Side-chain replacements in a nanobody against a Mucilaginibacter response regulator

The target is a response regulator from Mucilaginibacter, or possibly one domain of it: MKNRILLIDDDKLTLSITSLILEKRGYVIKRHERVEGIYDAIEEFEPHLIILDARLPDGDGREVCRDIKLNTNLQHIQVIMCSGLMDIMESYNQQGPPDGVIPRPFDMDQFLNLIHNKLPLAA

The starting binder is a nanobody, numbered sequentially along its chain: EVQLAESGGGLVEPGGSLRLSCAASGRISSIRYMGWGRQAPGKQRELVATIFDGGITYYVDSVKGRFTISRDNAKNTVYLQMNSLKPEDTAVYYCNANAVLYDGNPSSSWGQGTQVTVSS

Modelled complex:
Amino acid sequence: MKNRILLIDDDKLTLSITSLILEKRGYVIKRHERVEGIYDAIEEFEPHLIILDARLPDGDGREVCRDIKLNTNLQHIQVIMCSGLMDIMESYNQQGPPDGVIPRPFDMDQFLNLIHNKLPLAA
Amino acid sequence: EVQLAESGGGLVEPGGSLRLSCAASGRISSIRYMGWGRQAPGKQRELVATIFDGGITYYVDSVKGRFTISRDNAKNTVYLQMNSLKPEDTAVYYCNANAVLYDGNPSSSWGQGTQVTVSS
Repeated sequence: MKNRILLIDDDKLTLSITSLILEKRGYVIKRHERVEGIYDAIEEFEPHLIILDARLPDGDGREVCRDIKLNTNLQHIQVIMCSGLMDIMESYNQQGPPDGVIPRPFDMDQFLNLIHNKLPLAA
Repeated sequence: EVQLAESGGGLVEPGGSLRLSCAASGRISSIRYMGWGRQAPGKQRELVATIFDGGITYYVDSVKGRFTISRDNAKNTVYLQMNSLKPEDTAVYYCNANAVLYDGNPSSSWGQGTQVTVSS
């Protein structure tokens, strides 16, 4: 079984590059660009991990992270916040904090290692 | 509340080295990140280096290649090795940390600071 990763970011170039890198590592990727529709995407795709930007065009990804981690039906999903340094630091002060963080700009090896460590069934 | 104790500041010649230490104490369940900020006279405090749980590190561009952040998780202690020091590194260096306390609540703290002076 391949691990499923939902990428949530409004930057199309970032989504495209990140998707290619992760797909080459054997992950199944679904992209999403805004707060609207996230829960439908989760239900349809059943991700093991969500990589989530704090700044989305229609809302704050940190609030989405909180709502996922406080929802007993969804809290099993790993959530990594990937955003500017201050945004990710502030996400640790909220209820429902992320399971991991990646400040931008990031080292690609650190990024891939964090994802691997959050997904224990990855080959 | 998390208490932070910094040490290791001082006066050093340009090109020299210093190592800062910061120990976190209190009713800490886990550390989410520890790091360092600095404030030079007349300037706003800037973040210098941070190490997150999981080992992810961040450095401000002006110190990359010269400063190295590391940690000792058993002691809840972070270190900043500062090499090739320049006069523009002169500042008060503040330790910061974000932790989860025994009651499950987050606590974010800054230390009282340690002076680093690089004389030209």

All structures and binding outcomes here are computed predictions, and none comes from an assay.

Predicted binding after R32V is far worse than that of the starting design, our initial baseline. Arg32, in the binder's CDR1, rests against Tyr92 and Pro97 of the target. With valine, the complex cannot be modelled with confidence. A short, branched side chain may be unable to reach that surface.

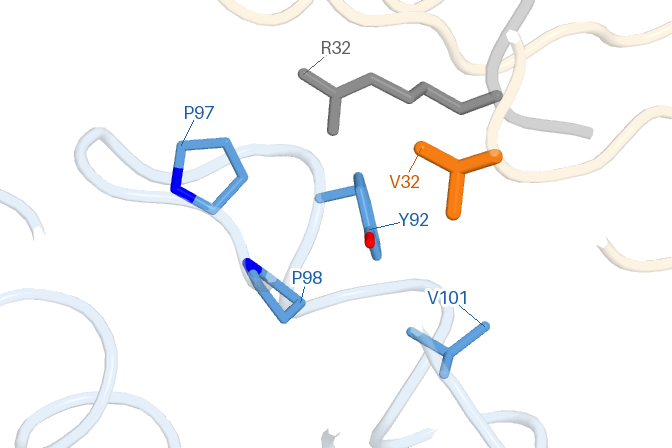
R32V beside target Tyr92 and Pro97, with the old side chain gray, the new one orange and target residues blue. These views use one predicted model apiece and draw its polar contacts as dashes; only those that persist from model to model count as bonds in the text.

With I56R, predicted affinity falls steeply. Ile56, in CDR2, lies against the target's Pro103, Gln110 and Leu114, and the arginine variant has no reliable bound structure. This patch is largely nonpolar, so a long, charged side chain probably fits it poorly.

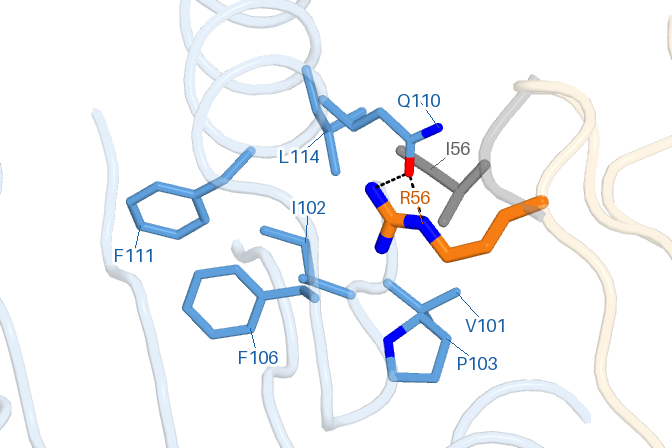
I56R with target Pro103, Gln110 and Leu114.

The verdict on Y58R is much poorer predicted binding. Tyr58 of CDR2 covers the target's Leu85, and with arginine the binder's placement becomes uncertain. An aromatic ring offers leucine a broad hydrophobic face, which a flexible, charged chain presumably cannot match.

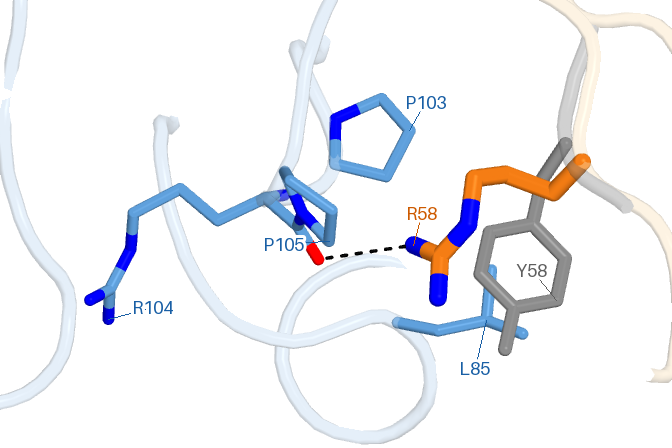
Y58R with target Leu85 and Pro103.

G54E is predicted to improve binding. Gly54, in CDR2, makes no lasting contact with the target, whereas glutamate lies against target Leu114 and Lys118 and forms a salt bridge with the lysine. Elsewhere, binder Phe52 gains contact with target Tyr92, and binder Tyr58 with target Pro103. Glutamate seems well suited here because its methylene groups can meet the leucine while its carboxylate pairs with the positive charge. This variant becomes the baseline.

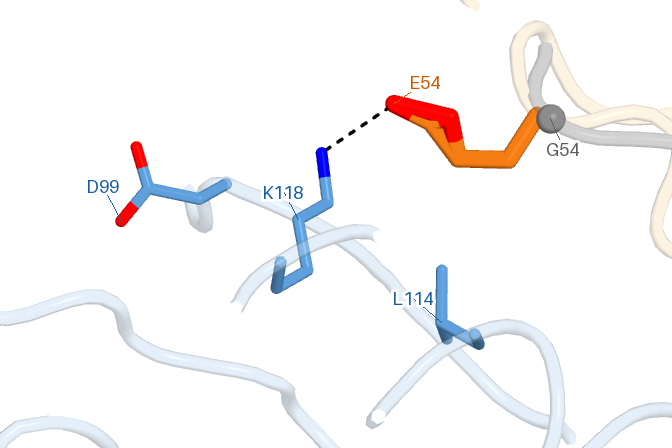
G54E with target Leu114 and Lys118.

After E54I, binding is predicted to be far weaker than the baseline's. Isoleucine cannot keep the salt bridge to target Lys118, and no dependable complex emerges. Glycine also lacked that bridge and still gave a bound structure, so the branched hydrophobic side chain may be a liability in itself. Glu54 stays.

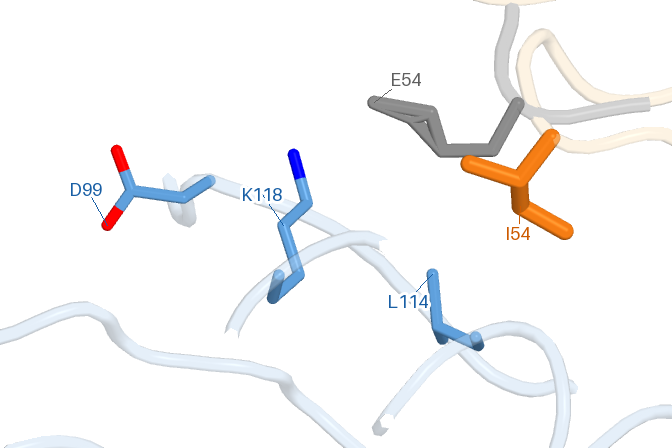
E54I with target Leu114 and Lys118.

T50Y raises the predicted affinity. In the baseline, Thr50 of CDR2 only grazes the target's Met89, while tyrosine settles against it. Methionine's flexible, sulfur-containing side chain associates well with aromatic rings, and the larger residue probably fills space that threonine leaves open. The baseline now carries Tyr50 and Glu54.

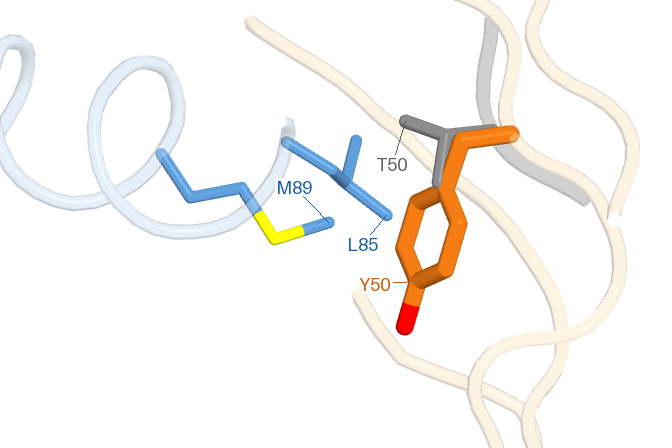
T50Y with target Leu85 and Met89.

For R32I, the prediction is poorer binding. In this baseline, Arg32 touches target Tyr92 and Pro97 and donates a hydrogen bond to the Tyr92 backbone. Isoleucine keeps only the side-chain contact with Tyr92, and binder Pro106 loses target Asn93. Binder Tyr50 gains target Leu85, and the backbone of binder Gly55 gains a hydrogen bond to target Gln110, but these apparently do not compensate. As with valine, a branched aliphatic residue seems to suit this position poorly.

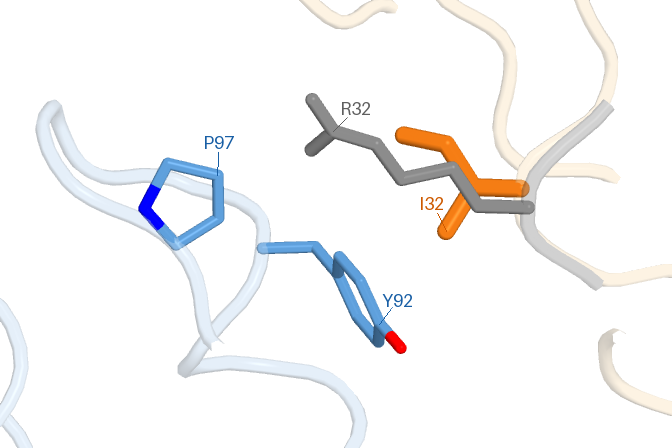
R32I with target Tyr92 and Pro97.

Y50D is expected to impair binding severely. Aspartate still touches target Met89, as tyrosine did, and new contacts appear: binder Phe52 meets Met89, and binder Ser108 forms a hydrogen bond to target Asn93. The contacts alone therefore do not explain the drop. A likely cause is the cost of stripping water from a carboxylate beside a nonpolar residue.

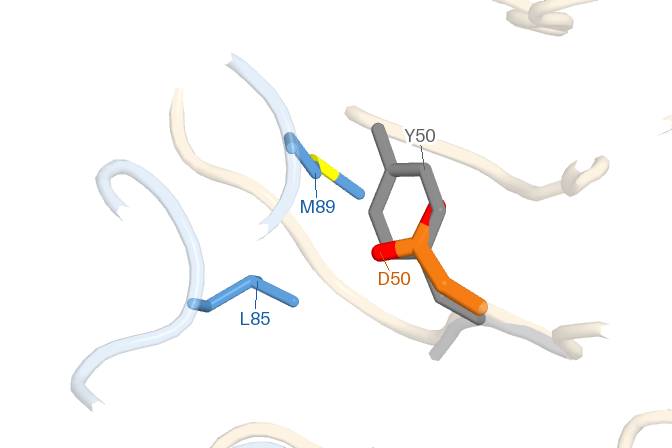
Y50D with target Leu85 and Met89.

Modelled binding after Y33V falls far below the baseline. Tyr33, in CDR1, spans the target's Met89 and Tyr92, whereas valine reaches only Met89. Hydrophobic character is apparently not enough, and the ring's size and shape seem necessary to engage both helix residues.

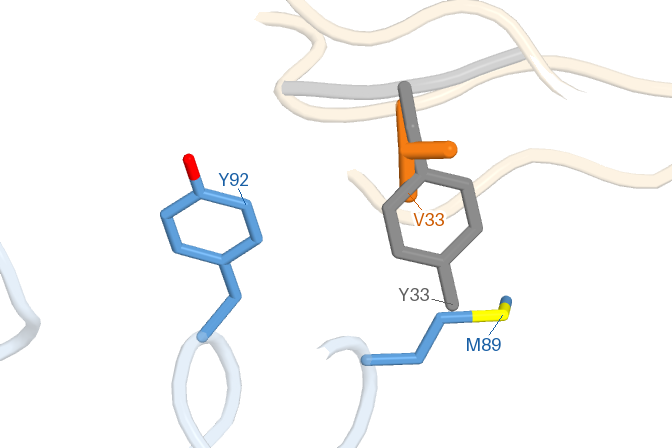
Y33V with target Met89 and Tyr92.

Y58R, now made on the baseline carrying Tyr50 and Glu54, again lowers predicted affinity sharply. Here Tyr58 lies against both Leu85 and Pro103 of the target, and arginine once more leaves the complex poorly defined. The gains elsewhere do not seem to make this ring dispensable.

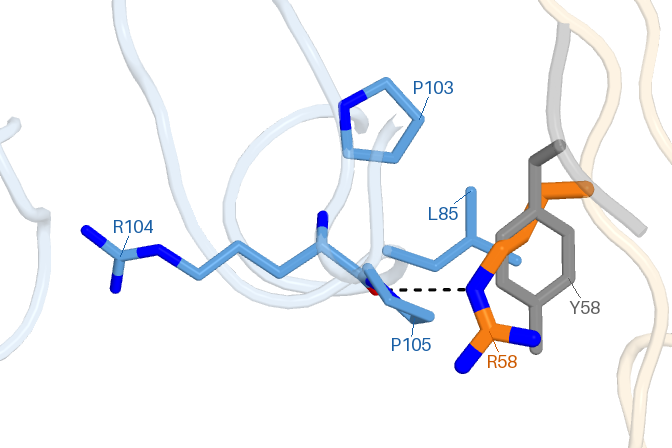
Y58R with target Leu85, Pro103 and Arg104.

The result for P106L is weaker predicted binding. Pro106, in CDR3, touches the target's Asn93, and so does leucine, so the contacts offer no explanation. Proline restricts the backbone and may help hold the loop in its bound shape.

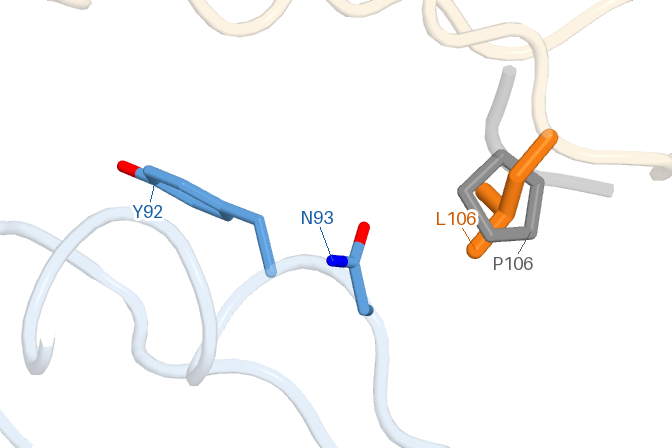
P106L with target Tyr92 and Asn93.

Y33S is predicted to weaken binding greatly. Where tyrosine packed against target Met89 and Tyr92, serine merely brushes them. Binder Phe52 picks up Met89, but the hydrogen bond between binder Asn98 and target Asn93 disappears. Removing the ring may thus also loosen a neighboring interaction.

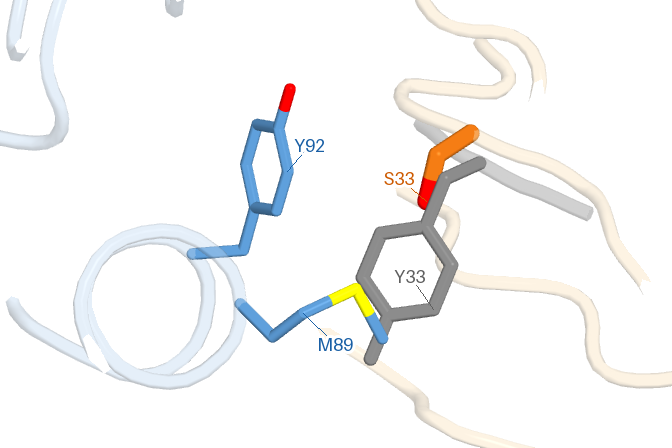
Y33S with target Met89 and Tyr92.

Predicted binding after R32H is better than the baseline's. Histidine keeps the contact with target Tyr92 but gives up arginine's backbone hydrogen bond and its contact with target Pro97, so the contacts do not account for the gain. Isoleucine also touched only Tyr92 and fared worse than arginine, which suggests that the kind of side chain matters. Perhaps a flat, polar ring suits the tyrosine and has less flexibility to lose than arginine. His32 joins Tyr50 and Glu54 in the baseline.

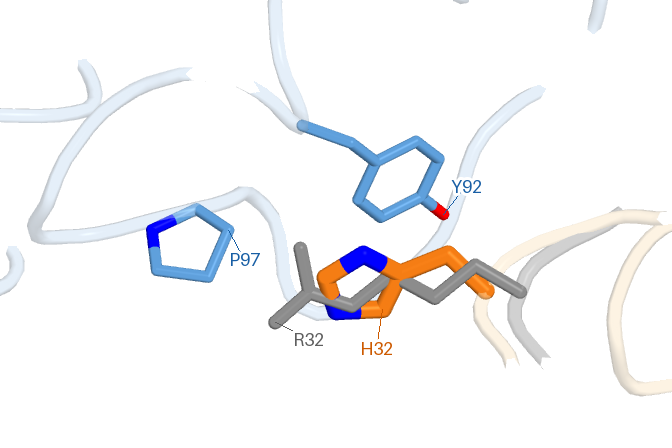
R32H with target Tyr92 and Pro97.

When Y33S is made on this new baseline, predicted affinity drops steeply. Tyrosine's contacts with target Met89 and Tyr92 vanish, and serine makes no stable ones of its own. Binder Asn98 again loses its hydrogen bond to target Asn93, and the framework residue Leu47 loses target Met89. The ring of His32 evidently cannot stand in for its neighbor.

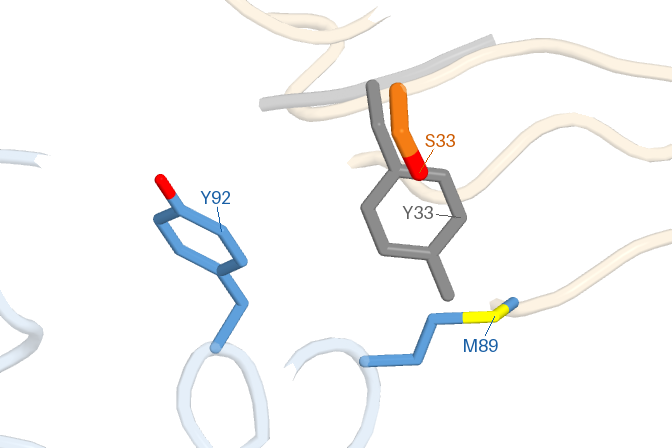
Y33S with target Met89 and Tyr92.

For F52N, the outcome is far poorer predicted binding. Phe52, in CDR2, sits among the target's Leu85, Ile88, Tyr92, Val101 and Pro103, a hydrophobic pocket between helix and strand. Asparagine exchanges this packing for a hydrogen bond to Tyr92, and binder Tyr50 also bonds to that residue. Such bonds compete with water and probably repay little of the lost nonpolar burial.

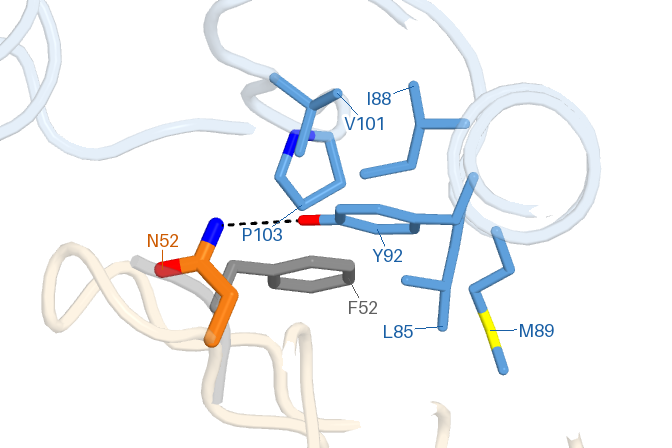
F52N with target Leu85, Ile88, Tyr92, Val101 and Pro103.

I56W is expected to harm binding a great deal. In this baseline, Ile56 contacts target Ile102, Pro103, Gln110 and Leu114. Tryptophan trades Leu114 for target Phe106 and adds a hydrogen bond to the backbone of target Val101. Binder Glu54 gains hydrogen bonds to Tyr92 and that same backbone. However, binder Phe52 loses Tyr92 and Pro103 while gaining Met89, and binder Leu47 loses Leu85. The bulky indole appears to make its new contacts at the expense of the surrounding fit.

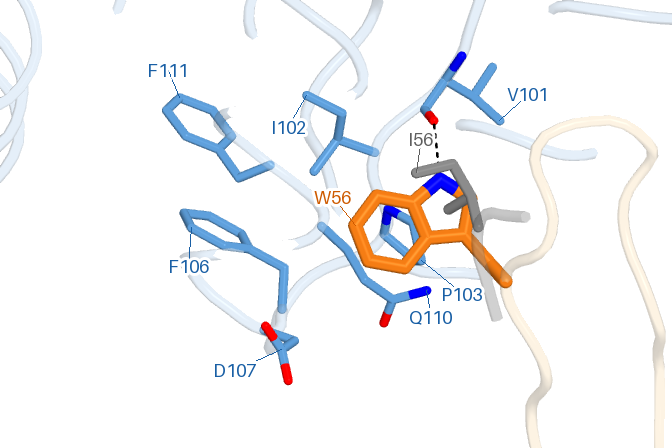
I56W with target Val101, Ile102, Pro103, Phe106 and Gln110.

Binding after N96W is predicted to be far worse than the baseline's. Asn96, at the base of CDR3, makes only glancing contact with target Met89, and tryptophan does no more. The contacts leave the loss unexplained, although the large ring might crowd the binder's own residues.

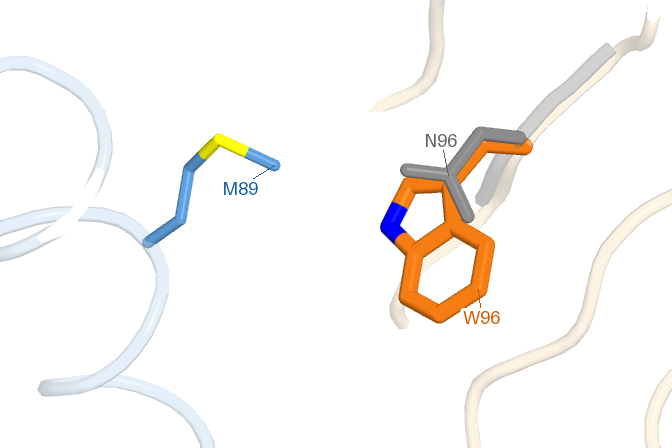
N96W with target Met89.

With F52L, computed affinity falls sharply. Leucine retains target Val101 and Pro103 but loses phenylalanine's contacts with Leu85, Ile88 and Tyr92. Binder Asp53 gains a hydrogen bond to Tyr92, while binder Glu54 and Ile56 both lose target Leu114. Leucine is hydrophobic but seemingly too small to bridge the pocket, and the rest of CDR2 may shift as a result.

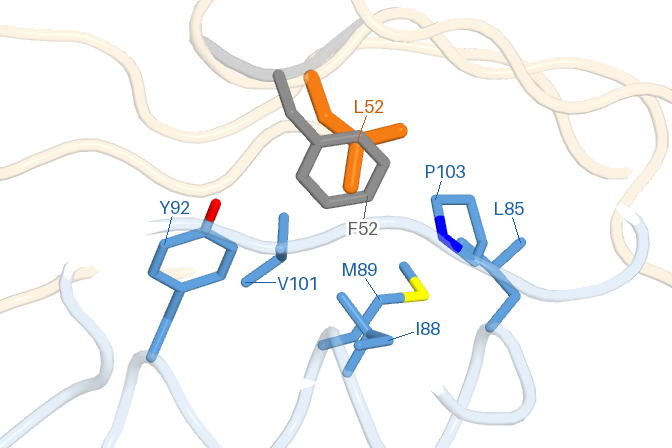
F52L with target Leu85, Ile88, Tyr92, Val101 and Pro103.

The best design overall carries R32H, T50Y and G54E. It is predicted to bind far better than the starting nanobody, and its interface is modelled with confidence.

Its sequence is: EVQLAESGGGLVEPGGSLRLSCAASGRISSIHYMGWGRQAPGKQRELVAYIFDEGITYYVDSVKGRFTISRDNAKNTVYLQMNSLKPEDTAVYYCNANAVLYDGNPSSSWGQGTQVTVSS

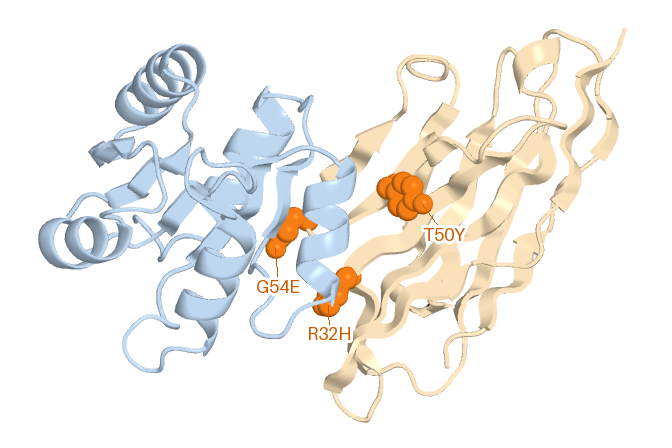
The whole final complex, with the target pale blue, the binder pale orange and the side chains that differ from the start as orange spheres.

For this target, the predictions favor aromatic coverage of the surface around Leu85, Ile88, Met89, Tyr92, Val101 and Pro103. On the binder, Phe52 fills the pocket, Tyr33 spans Met89 and Tyr92, Tyr50 covers Leu85 and Met89, and Tyr58 meets Leu85 and Pro103. Histidine is the preferred residue among those tried at position 32, beside Tyr92. Position 56 favors the medium-sized, nonpolar isoleucine, and position 54 favors glutamate, which can pair with target Lys118.

The best model also retains binder Leu47 against the helix, hydrogen bonds from binder Gly55 and Thr57 to target Gln110, and binder Asn98 and Pro106 at target Asn93. Of these residues, only Pro106 was varied, and it is favored over leucine.

The predictions argue against smaller side chains at binder positions 33 and 52, aspartate at 50, arginine at 56 or 58, tryptophan at 56 or 96, and the branched aliphatic residues tried at 32 and 54. In these models, added hydrogen bonds do not make up for disturbing the fit to the target's hydrophobic surface.